# Side-chain edits in a nanobody against a bacterial plasmid stabilization system protein

The target, a bacterial plasmid stabilization system protein: MNYRVVFSSQAQEQLVELYRYIAEAASHDVAAQYTDAIVSYCESLRTFPLRGTPRDDVRPGLRITNYRKRTVIAFAVDADMVSIIGIFYGGRDHEALLREGGGIA

The starting binder, a nanobody of 118 residues: EVQLVESGGGVVQPGGSLRLSCAASGFSLGSYLMAWYRQAAGIERELIASIANRVIIKYVDSVKGRFTISRDNSENTMYLQMNSLRAEDTGLYYCARIDVFTDEFDYWGQGTLVTVSS

In silico complex, binder last:
């Protein structure tokens, strides 16, 4: 069965930031293509959510995967839902941010 | 040449529904931040919904749960599904393309009129 993929508000903000960064550095078309591809990749987790690397050492239940080596996608799988917790581009310290952001519940 | 053409407006009773369309030409609608604005008589234009992709969708509080913005990239068309319409939704509805660097719209249509009256 398919999981429901949802994006946290943090992940949504990170996508907007990335869109602006790429649009300034290249073009609107490139920004849209890249961010759409990230969204599509995240949504593909609905059918195979256990890909990527478990990182319970960072945060219980956390999984991490990469999109094109430059983008770290942090997510968790719970019951029928895949939660996209964060989208970190480039050399951002995703582990530190994920430990600090772990107070969601 | 960039053009945006709205359609689907009309007269509807309170509680009714309308679906607005915004047909784009001269650019790929899916590559840009797009929005719906509305303007009632004597009031400044109000941004009511925006879409950058299927995840980045925003609504003003007064329309949340009643309006749904969407797009069909194969048709180069954006839509606004308006349900549970109220008298205060009456106005001229515009679609617009937003410049992400200035947060101002750089292209808009001529609008389609929505009238909600009993």
């Amino acid at each position: 069965m398919n999981y429901r993929v949802v994006f946290s508000s943090q992940a949504q903000e990170q996508l907007v930031e990335l869109y602006r960064y790429i649009a300034e550095a290249a073009s609107h078309d490139v920004a849209a293509q890249y961010t759409d591809a990230i969204v599509s990749y995240c949504e593909s987790l609905r059918t195979f959510p256990l890909r990527g690397t478990p990182r319970d050492d960072v945060r219980p239940g956390l999984r991490i995967t990469n999109y094109r080596k430059r983008t770290v996608i942090a997510f968790a799988v719970d019951a029928d839902m895949v939660s996209i917790i964060g989208i970190f581009y480039g050399g951002r310290d995703h582990e530190a941010l994920l430990r600090e952001g772990g107070g969601i519940a | 040449e960039v053009q945006l053409v709205e359609s689907g407006g009309g007269v509807v009773q309170p509680g009714g529904s309308l679906r607005l369309s915004c047909a784009a030409s001269g650019f790929s609608l899916g590559s840009y931040l797009m929005a719906w604005y509305r303007q009632a008589a004597g009031i400044e234009r109000e941004l009511i919904a925006s879409i950058a992709n299927r995840v980045i969708i925003k609504y003003v509080d007064s329309v949340k749960g009643r309006f749904t913005i969407s797009r069909d990239n194969s048709e180069n068309t954006m839509y606004l599904q308006m349900n549970s319409l109220r008298a205060e939704d009456t106005g001229l509805y515009y679609c617009a393309r937003i410049d992400v660097f200035t947060d101002e719209f750089d292209y808009w249509g001529q609008g389609t009129l929505v009238t909600v009256s009993s």

The site is mostly helical. One stretch of the target presents Gln12, Leu15, Val16, Tyr19, Arg20, Ala23 and Glu24, and another presents His28, Asp29, Ala32, Thr35, Asp36, Val39, Ser40 and Glu43. A strand adds Phe7. Numbering runs sequentially along each chain and follows no antibody scheme.

Every structure and binding outcome here is computed, not measured. Each mutant is made from the current lead, meaning the best design so far, and compared with it.

## I56V

Can you tell me whether I56V gives the target a stronger partner than the starting design?

Result: Yes, a far stronger one is predicted. The start has no reliable modelled placement, whereas Val56 in CDR2 settles against target Gln12, Leu15 and Val16. Valine is branched and hydrophobic like isoleucine but one carbon smaller, which may suit a tight space. This mutant becomes the current lead.

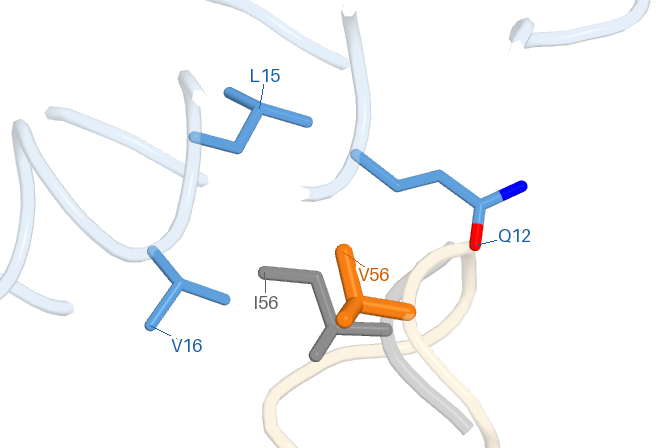
I56V, with the old side chain in gray, the new one in orange, and target Gln12, Leu15 and Val16 in blue. Throughout, dashed lines are the polar contacts of just the one model drawn; the discussion ignores those that don't recur across predictions.

## L33R/V55L

Is binding diminished in the L33R/V55L mutant?

Result: Yes, predicted binding is greatly diminished. In the lead, binder Leu33 rests on target Tyr19, and binder Val55 on target Phe7 and Val39. The mutant cannot be placed with confidence. Either the new charge or the added bulk could disturb these nonpolar contacts.

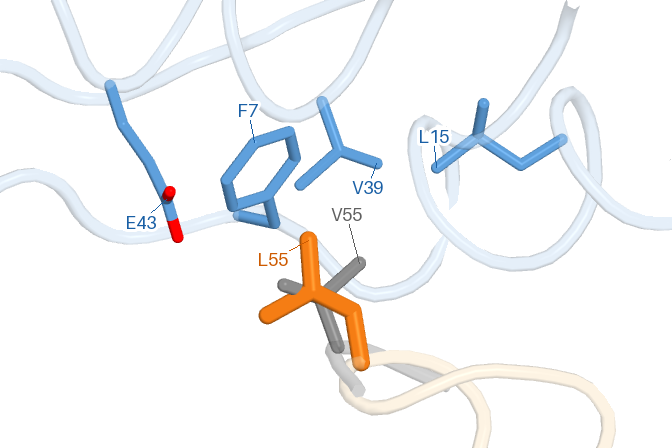
V55L beside target Phe7, Leu15, Val39 and Glu43.

## V100Y

How does the V100Y mutant bind compared with the current lead?

Result: It is predicted to bind far more weakly. Val100 in CDR3 lies against target Tyr19 and Arg20, and its backbone hydrogen-bonds to that arginine. With tyrosine, no dependable complex emerges, perhaps because the ring keeps the loop from approaching closely.

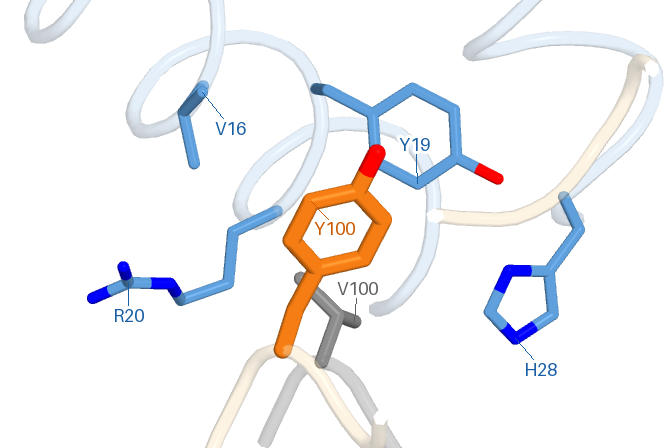
V100Y among target Val16, Tyr19, Arg20 and His28.

## Y32S

Is the Y32S mutant worse at binding than the current lead?

Result: Yes, it is computed to be far worse. Tyr32 in CDR1 leans on target His28. Serine keeps a hydroxyl but has neither the ring nor the reach, which may explain why the binder's placement becomes uncertain.

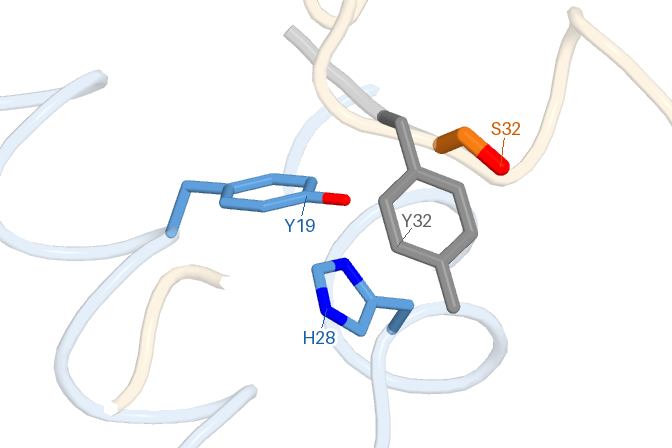
Y32S next to target Tyr19 and His28.

## R54S

Would you say R54S gives the target a stronger partner?

Result: No, a much weaker one is predicted. Arg54 in CDR2 forms salt bridges with target Asp36 and Glu43, hydrogen-bonds to Ser40 and lies across Val39. Serine only grazes Val39 and Glu43, and a new contact between binder Ser31 and target His28 does not compensate. This acidic patch appears to favor a long, positive side chain.

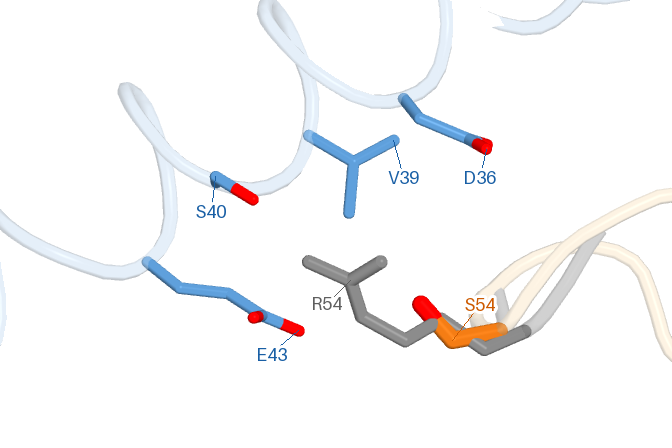
R54S facing target Asp36, Val39, Ser40 and Glu43.

## V55A

Does V55A diminish binding to the target?

Result: No, predicted binding is enhanced. Alanine touches target Phe7 and Val39, as valine does. Binder Arg54 gains packing against target Glu43 but loses its salt bridge to Asp36, and binder Val56 leaves target Val16. These exchanges do not clearly explain the gain, though a smaller residue may sit more easily here. V55A joins I56V in the current lead.

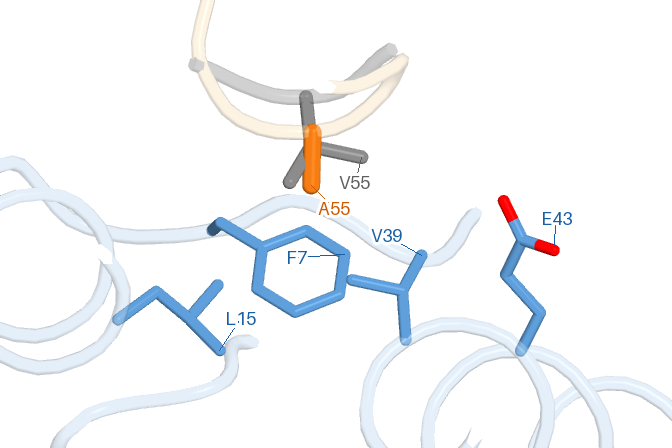
V55A beside target Phe7, Leu15, Val39 and Glu43.

## N53S/R54N

How would you describe the binding of N53S/R54N relative to the current lead?

Result: It is far weaker in the prediction. Binder Asn53 only brushes target Thr35, Asp36 and Val39, while binder Arg54 engages Val39, Ser40 and Glu43. The mutant has no trustworthy placement. Losing arginine is a plausible cause, given R54S, but the two edits are not separated here.

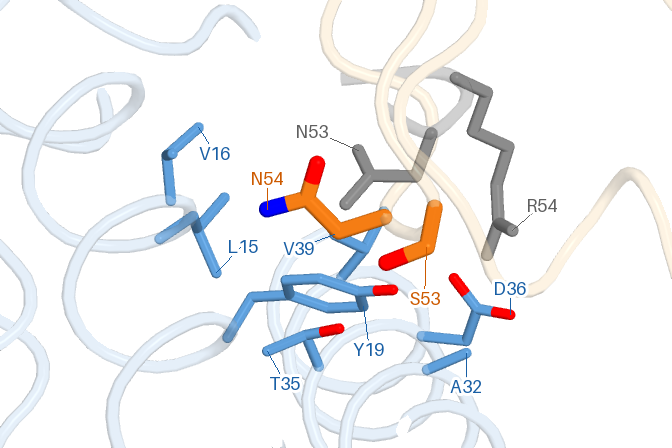
N53S/R54N laid onto the earlier design's pose, near target Thr35, Asp36 and Val39.

## V56T/F101E

Is V56T/F101E a worse binder than the current lead?

Result: Yes, it is predicted to be much worse. In the lead, binder Val56 meets target Gln12 and Leu15, and Phe101 in CDR3 covers target Arg20, Ala23 and Glu24. The mutant yields no convincing complex. Threonine brings a hydroxyl to a largely nonpolar contact, and glutamate replaces a ring with negative charge near Glu24. Either could be costly.

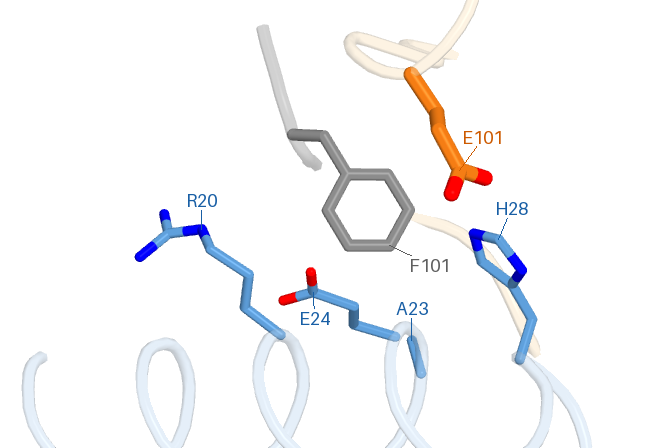
F101E laid onto the earlier design's pose, with target Arg20, Ala23, Glu24 and His28.

## A55M

Could you work out whether A55M gives the target a stronger partner?

Result: No, the computed partnership is far weaker. Methionine keeps the contacts with target Phe7 and Val39 and reaches Glu43 too. Meanwhile target Arg20 gains a salt bridge to binder Asp103 and loses its packing with binder Phe101. The longer side chain may shift the whole binder, so touching more of the target need not help.

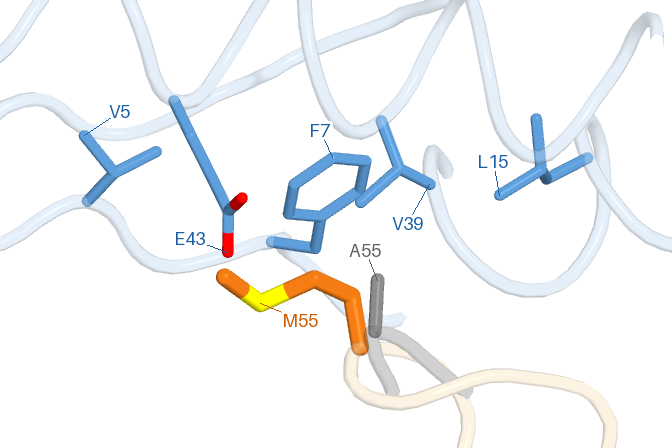
A55M among target Val5, Phe7, Leu15, Val39 and Glu43.

## N53L/R54K

Is binding diminished with N53L/R54K?

Result: Yes, sharply, according to the prediction. Leu53 lies against target Leu15, Val16, Tyr19 and Thr35, where asparagine makes only glancing contacts. Lys54 keeps the hydrogen bond to target Ser40 and the salt bridge to Glu43, and binder Val56 regains target Val16. These contacts look favorable and do not explain the loss, nor can either edit be singled out.

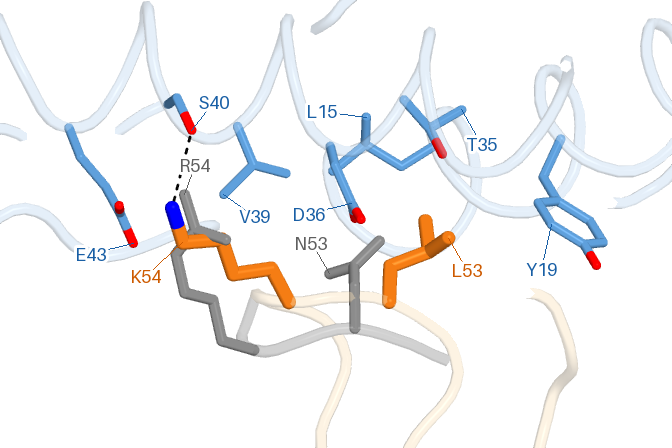
N53L/R54K with target Leu15, Tyr19, Thr35, Ser40 and Glu43.

## R54Q

How does R54Q bind compared with the current lead?

Result: It is expected to bind more weakly. Glutamine is fairly long and polar, but neutral. Of arginine's contacts with target Val39, Ser40 and Glu43, only a faint touch on Glu43 remains, again suggesting that charge and reach matter.

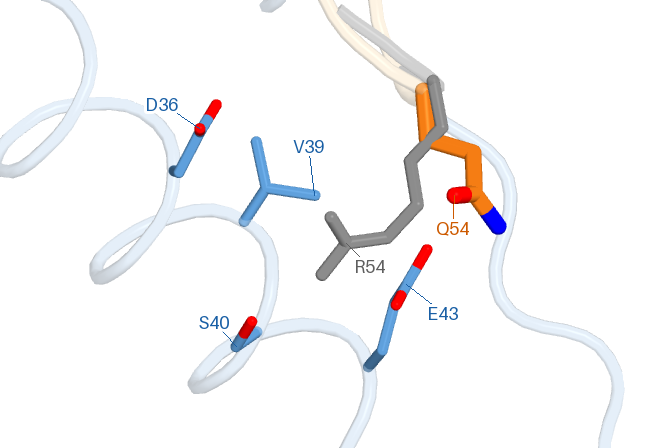
R54Q facing target Asp36, Val39, Ser40 and Glu43.

## V56I

Is V56I, which restores the starting residue, worse at binding than the current lead?

Result: Yes, far worse in the model. Valine contacts target Gln12 and Leu15, while isoleucine contacts Leu15 and Val16. The extra carbon may change how CDR2 sits on this helix. Valine is thus favored with either valine or alanine at binder position 55.

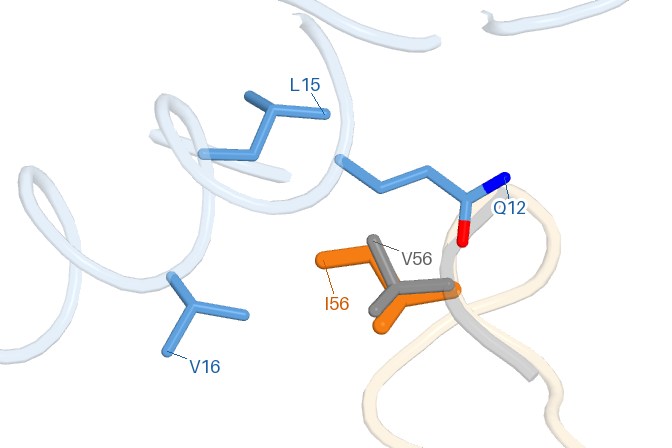
V56I against target Gln12, Leu15 and Val16.

## R54L/D103E

Do you think R54L/D103E gives the target a stronger partner?

Result: No, a far weaker one is predicted, with no reliable bound arrangement. Leucine cannot reproduce arginine's polar bonds to target Ser40 and Glu43. Binder Asp103 only skims target Arg20 in the lead, but lengthening it may also contribute.

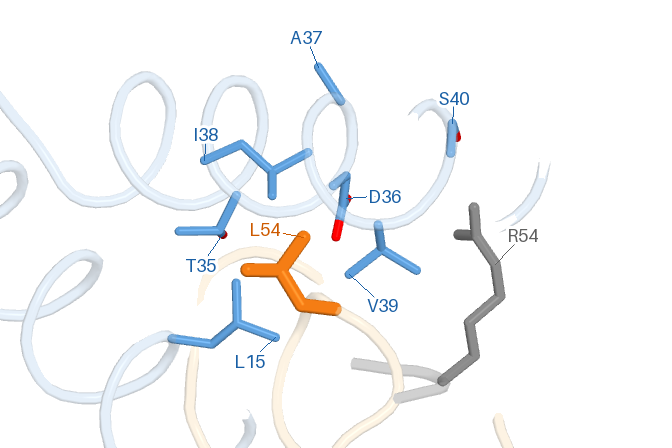
R54L laid onto the earlier design's pose, near target Thr35, Asp36, Val39 and Ser40.

## N53K

Is binding diminished in the N53K mutant?

Result: Yes, predicted binding falls steeply. Asparagine sits lightly by target Thr35, Asp36 and Val39, and with lysine the binder finds no clear position. Those slight contacts do not explain so large a loss, although a long, charged side chain may be hard to accommodate even with an aspartate nearby.

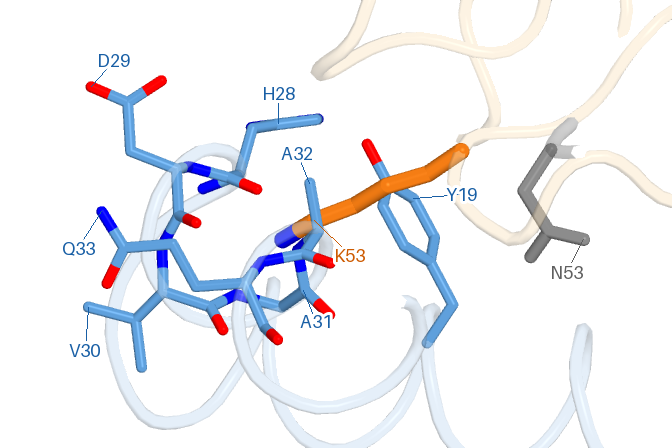
N53K laid onto the earlier design's pose, with target Tyr19, His28, Asp29 and Ala32.

## S28K/V100Q

How does S28K/V100Q compare with the current lead in binding?

Result: It is computed to bind far more weakly. Binder Lys28 turns serine's marginal contact with target Asp29 into a salt bridge. Binder Gln100 keeps its contact with target Tyr19 and its backbone hydrogen bond to Arg20, but no longer packs against that arginine. Binder Leu33 also leaves Tyr19. Lost packing may outweigh the new charge pair, though neither edit is tested alone.

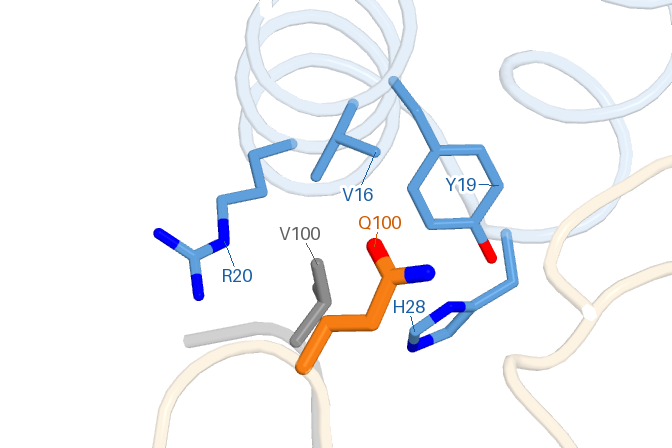
V100Q among target Val16, Tyr19, Arg20 and His28.

## Y32L

Is the Y32L mutant worse at binding than the current lead?

Result: Yes, it is predicted to be far worse. Tyrosine rests against target His28, whereas the leucine mutant cannot be positioned reliably. Hydrophobicity alone seems insufficient, and a flat ring may be the better match for histidine.

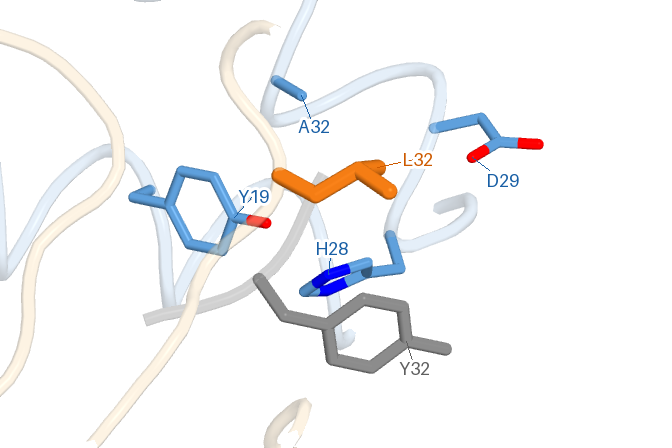
Y32L near target Tyr19, His28, Asp29 and Ala32.

## A55L

Can you judge whether A55L gives the target a stronger partner?

Result: No, a much weaker one is expected. Alanine's methyl group fits against target Phe7 and Val39, while leucine leaves the complex ill-defined. Together with V55A and A55M, this suggests a hydrophobic spot with little room.

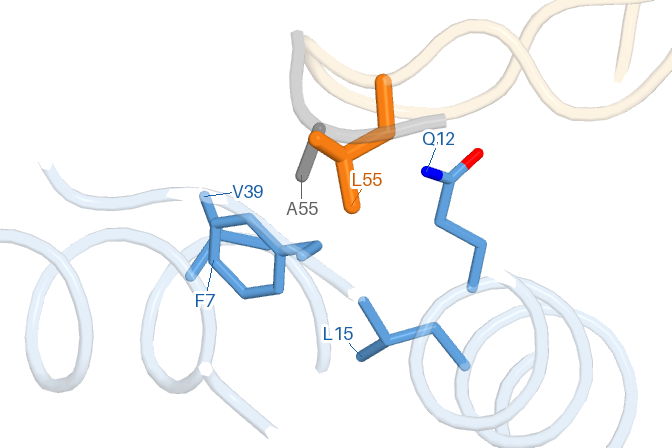
A55L beside target Phe7, Gln12, Leu15 and Val39.

## Y32S with Ala55 present

Does Y32S diminish binding now that the current lead carries Ala55?

Result: Yes, predicted binding is again greatly diminished. Without the ring that meets target His28, the binder has no dependable placement. The preference for tyrosine holds in both backgrounds.

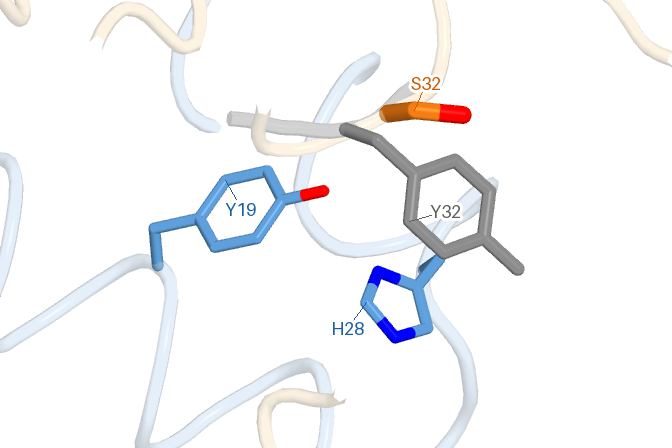
Y32S with target Tyr19 and His28.

## A52L/F105A

How does A52L/F105A bind compared with the current lead?

Result: It is predicted to bind more tightly. Ala52 in CDR2 scarcely reaches target Val16, whereas leucine nestles against Val16 and Tyr19. Binder position 105 has no consistent target contact with either side chain. Elsewhere, binder Asp103 gains a salt bridge to target Arg20, and binder Leu33 loses Tyr19. Leucine may fill a nonpolar gap, but F105A could also reshape CDR3, so the credit belongs to the pair. Both edits are kept.

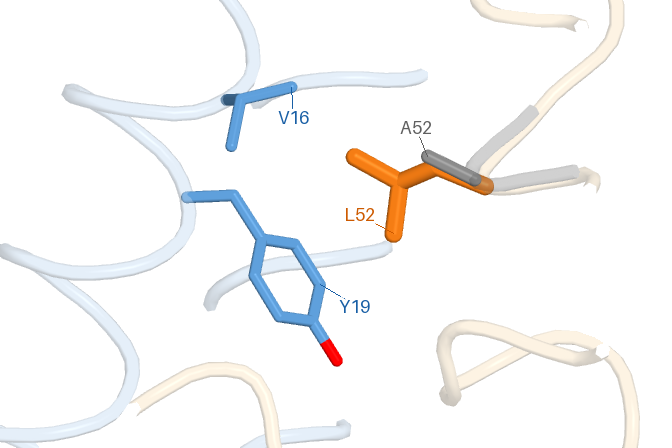
A52L against target Val16 and Tyr19.

## What this target wants from a binder

The best design of the series carries A52L/V55A/I56V/F105A and is predicted to bind far better than the start, with a confidently modelled interface.

Its sequence: EVQLVESGGGVVQPGGSLRLSCAASGFSLGSYLMAWYRQAAGIERELIASILNRAVIKYVDSVKGRFTISRDNSENTMYLQMNSLRAEDTGLYYCARIDVFTDEADYWGQGTLVTVSS

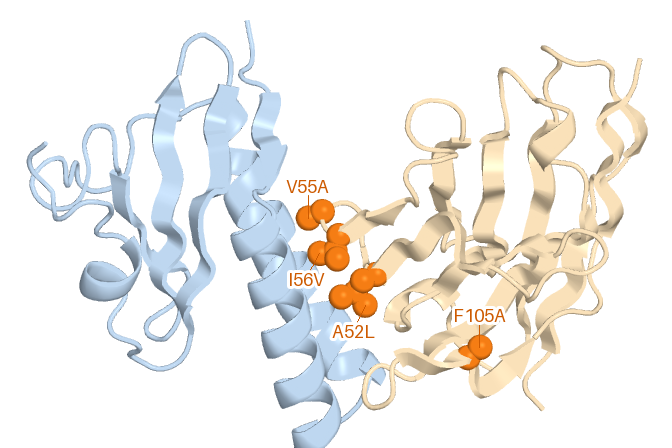
The whole final complex, with the target in pale blue, the binder in pale orange and the side chains that differ from the start as orange spheres.

In CDR2, the predictions favor hydrophobic residues of closely matched size: alanine at 55 against target Phe7 and Val39, valine at 56 against Gln12 and Leu15, and leucine at 52, tested only alongside F105A, against Val16 and Tyr19. At binder position 54 they favor arginine, which spans target Val39, Ser40 and Glu43.

In CDR1, they favor the aromatic Tyr32 against target His28, while binder Ser31 hydrogen-bonds to target Tyr19 and Asp29. In CDR3, the favored design surrounds target Arg20 with compact Val100, aromatic Phe101 and acidic Asp103, though the last two are never edited alone.

The predictions disfavor larger side chains at binder positions 55, 56 and 100, lysine at 53, and the loss of the ring at 32 or the positive charge at 54. On this surface, they favor a side chain that fits over one that merely adds a contact.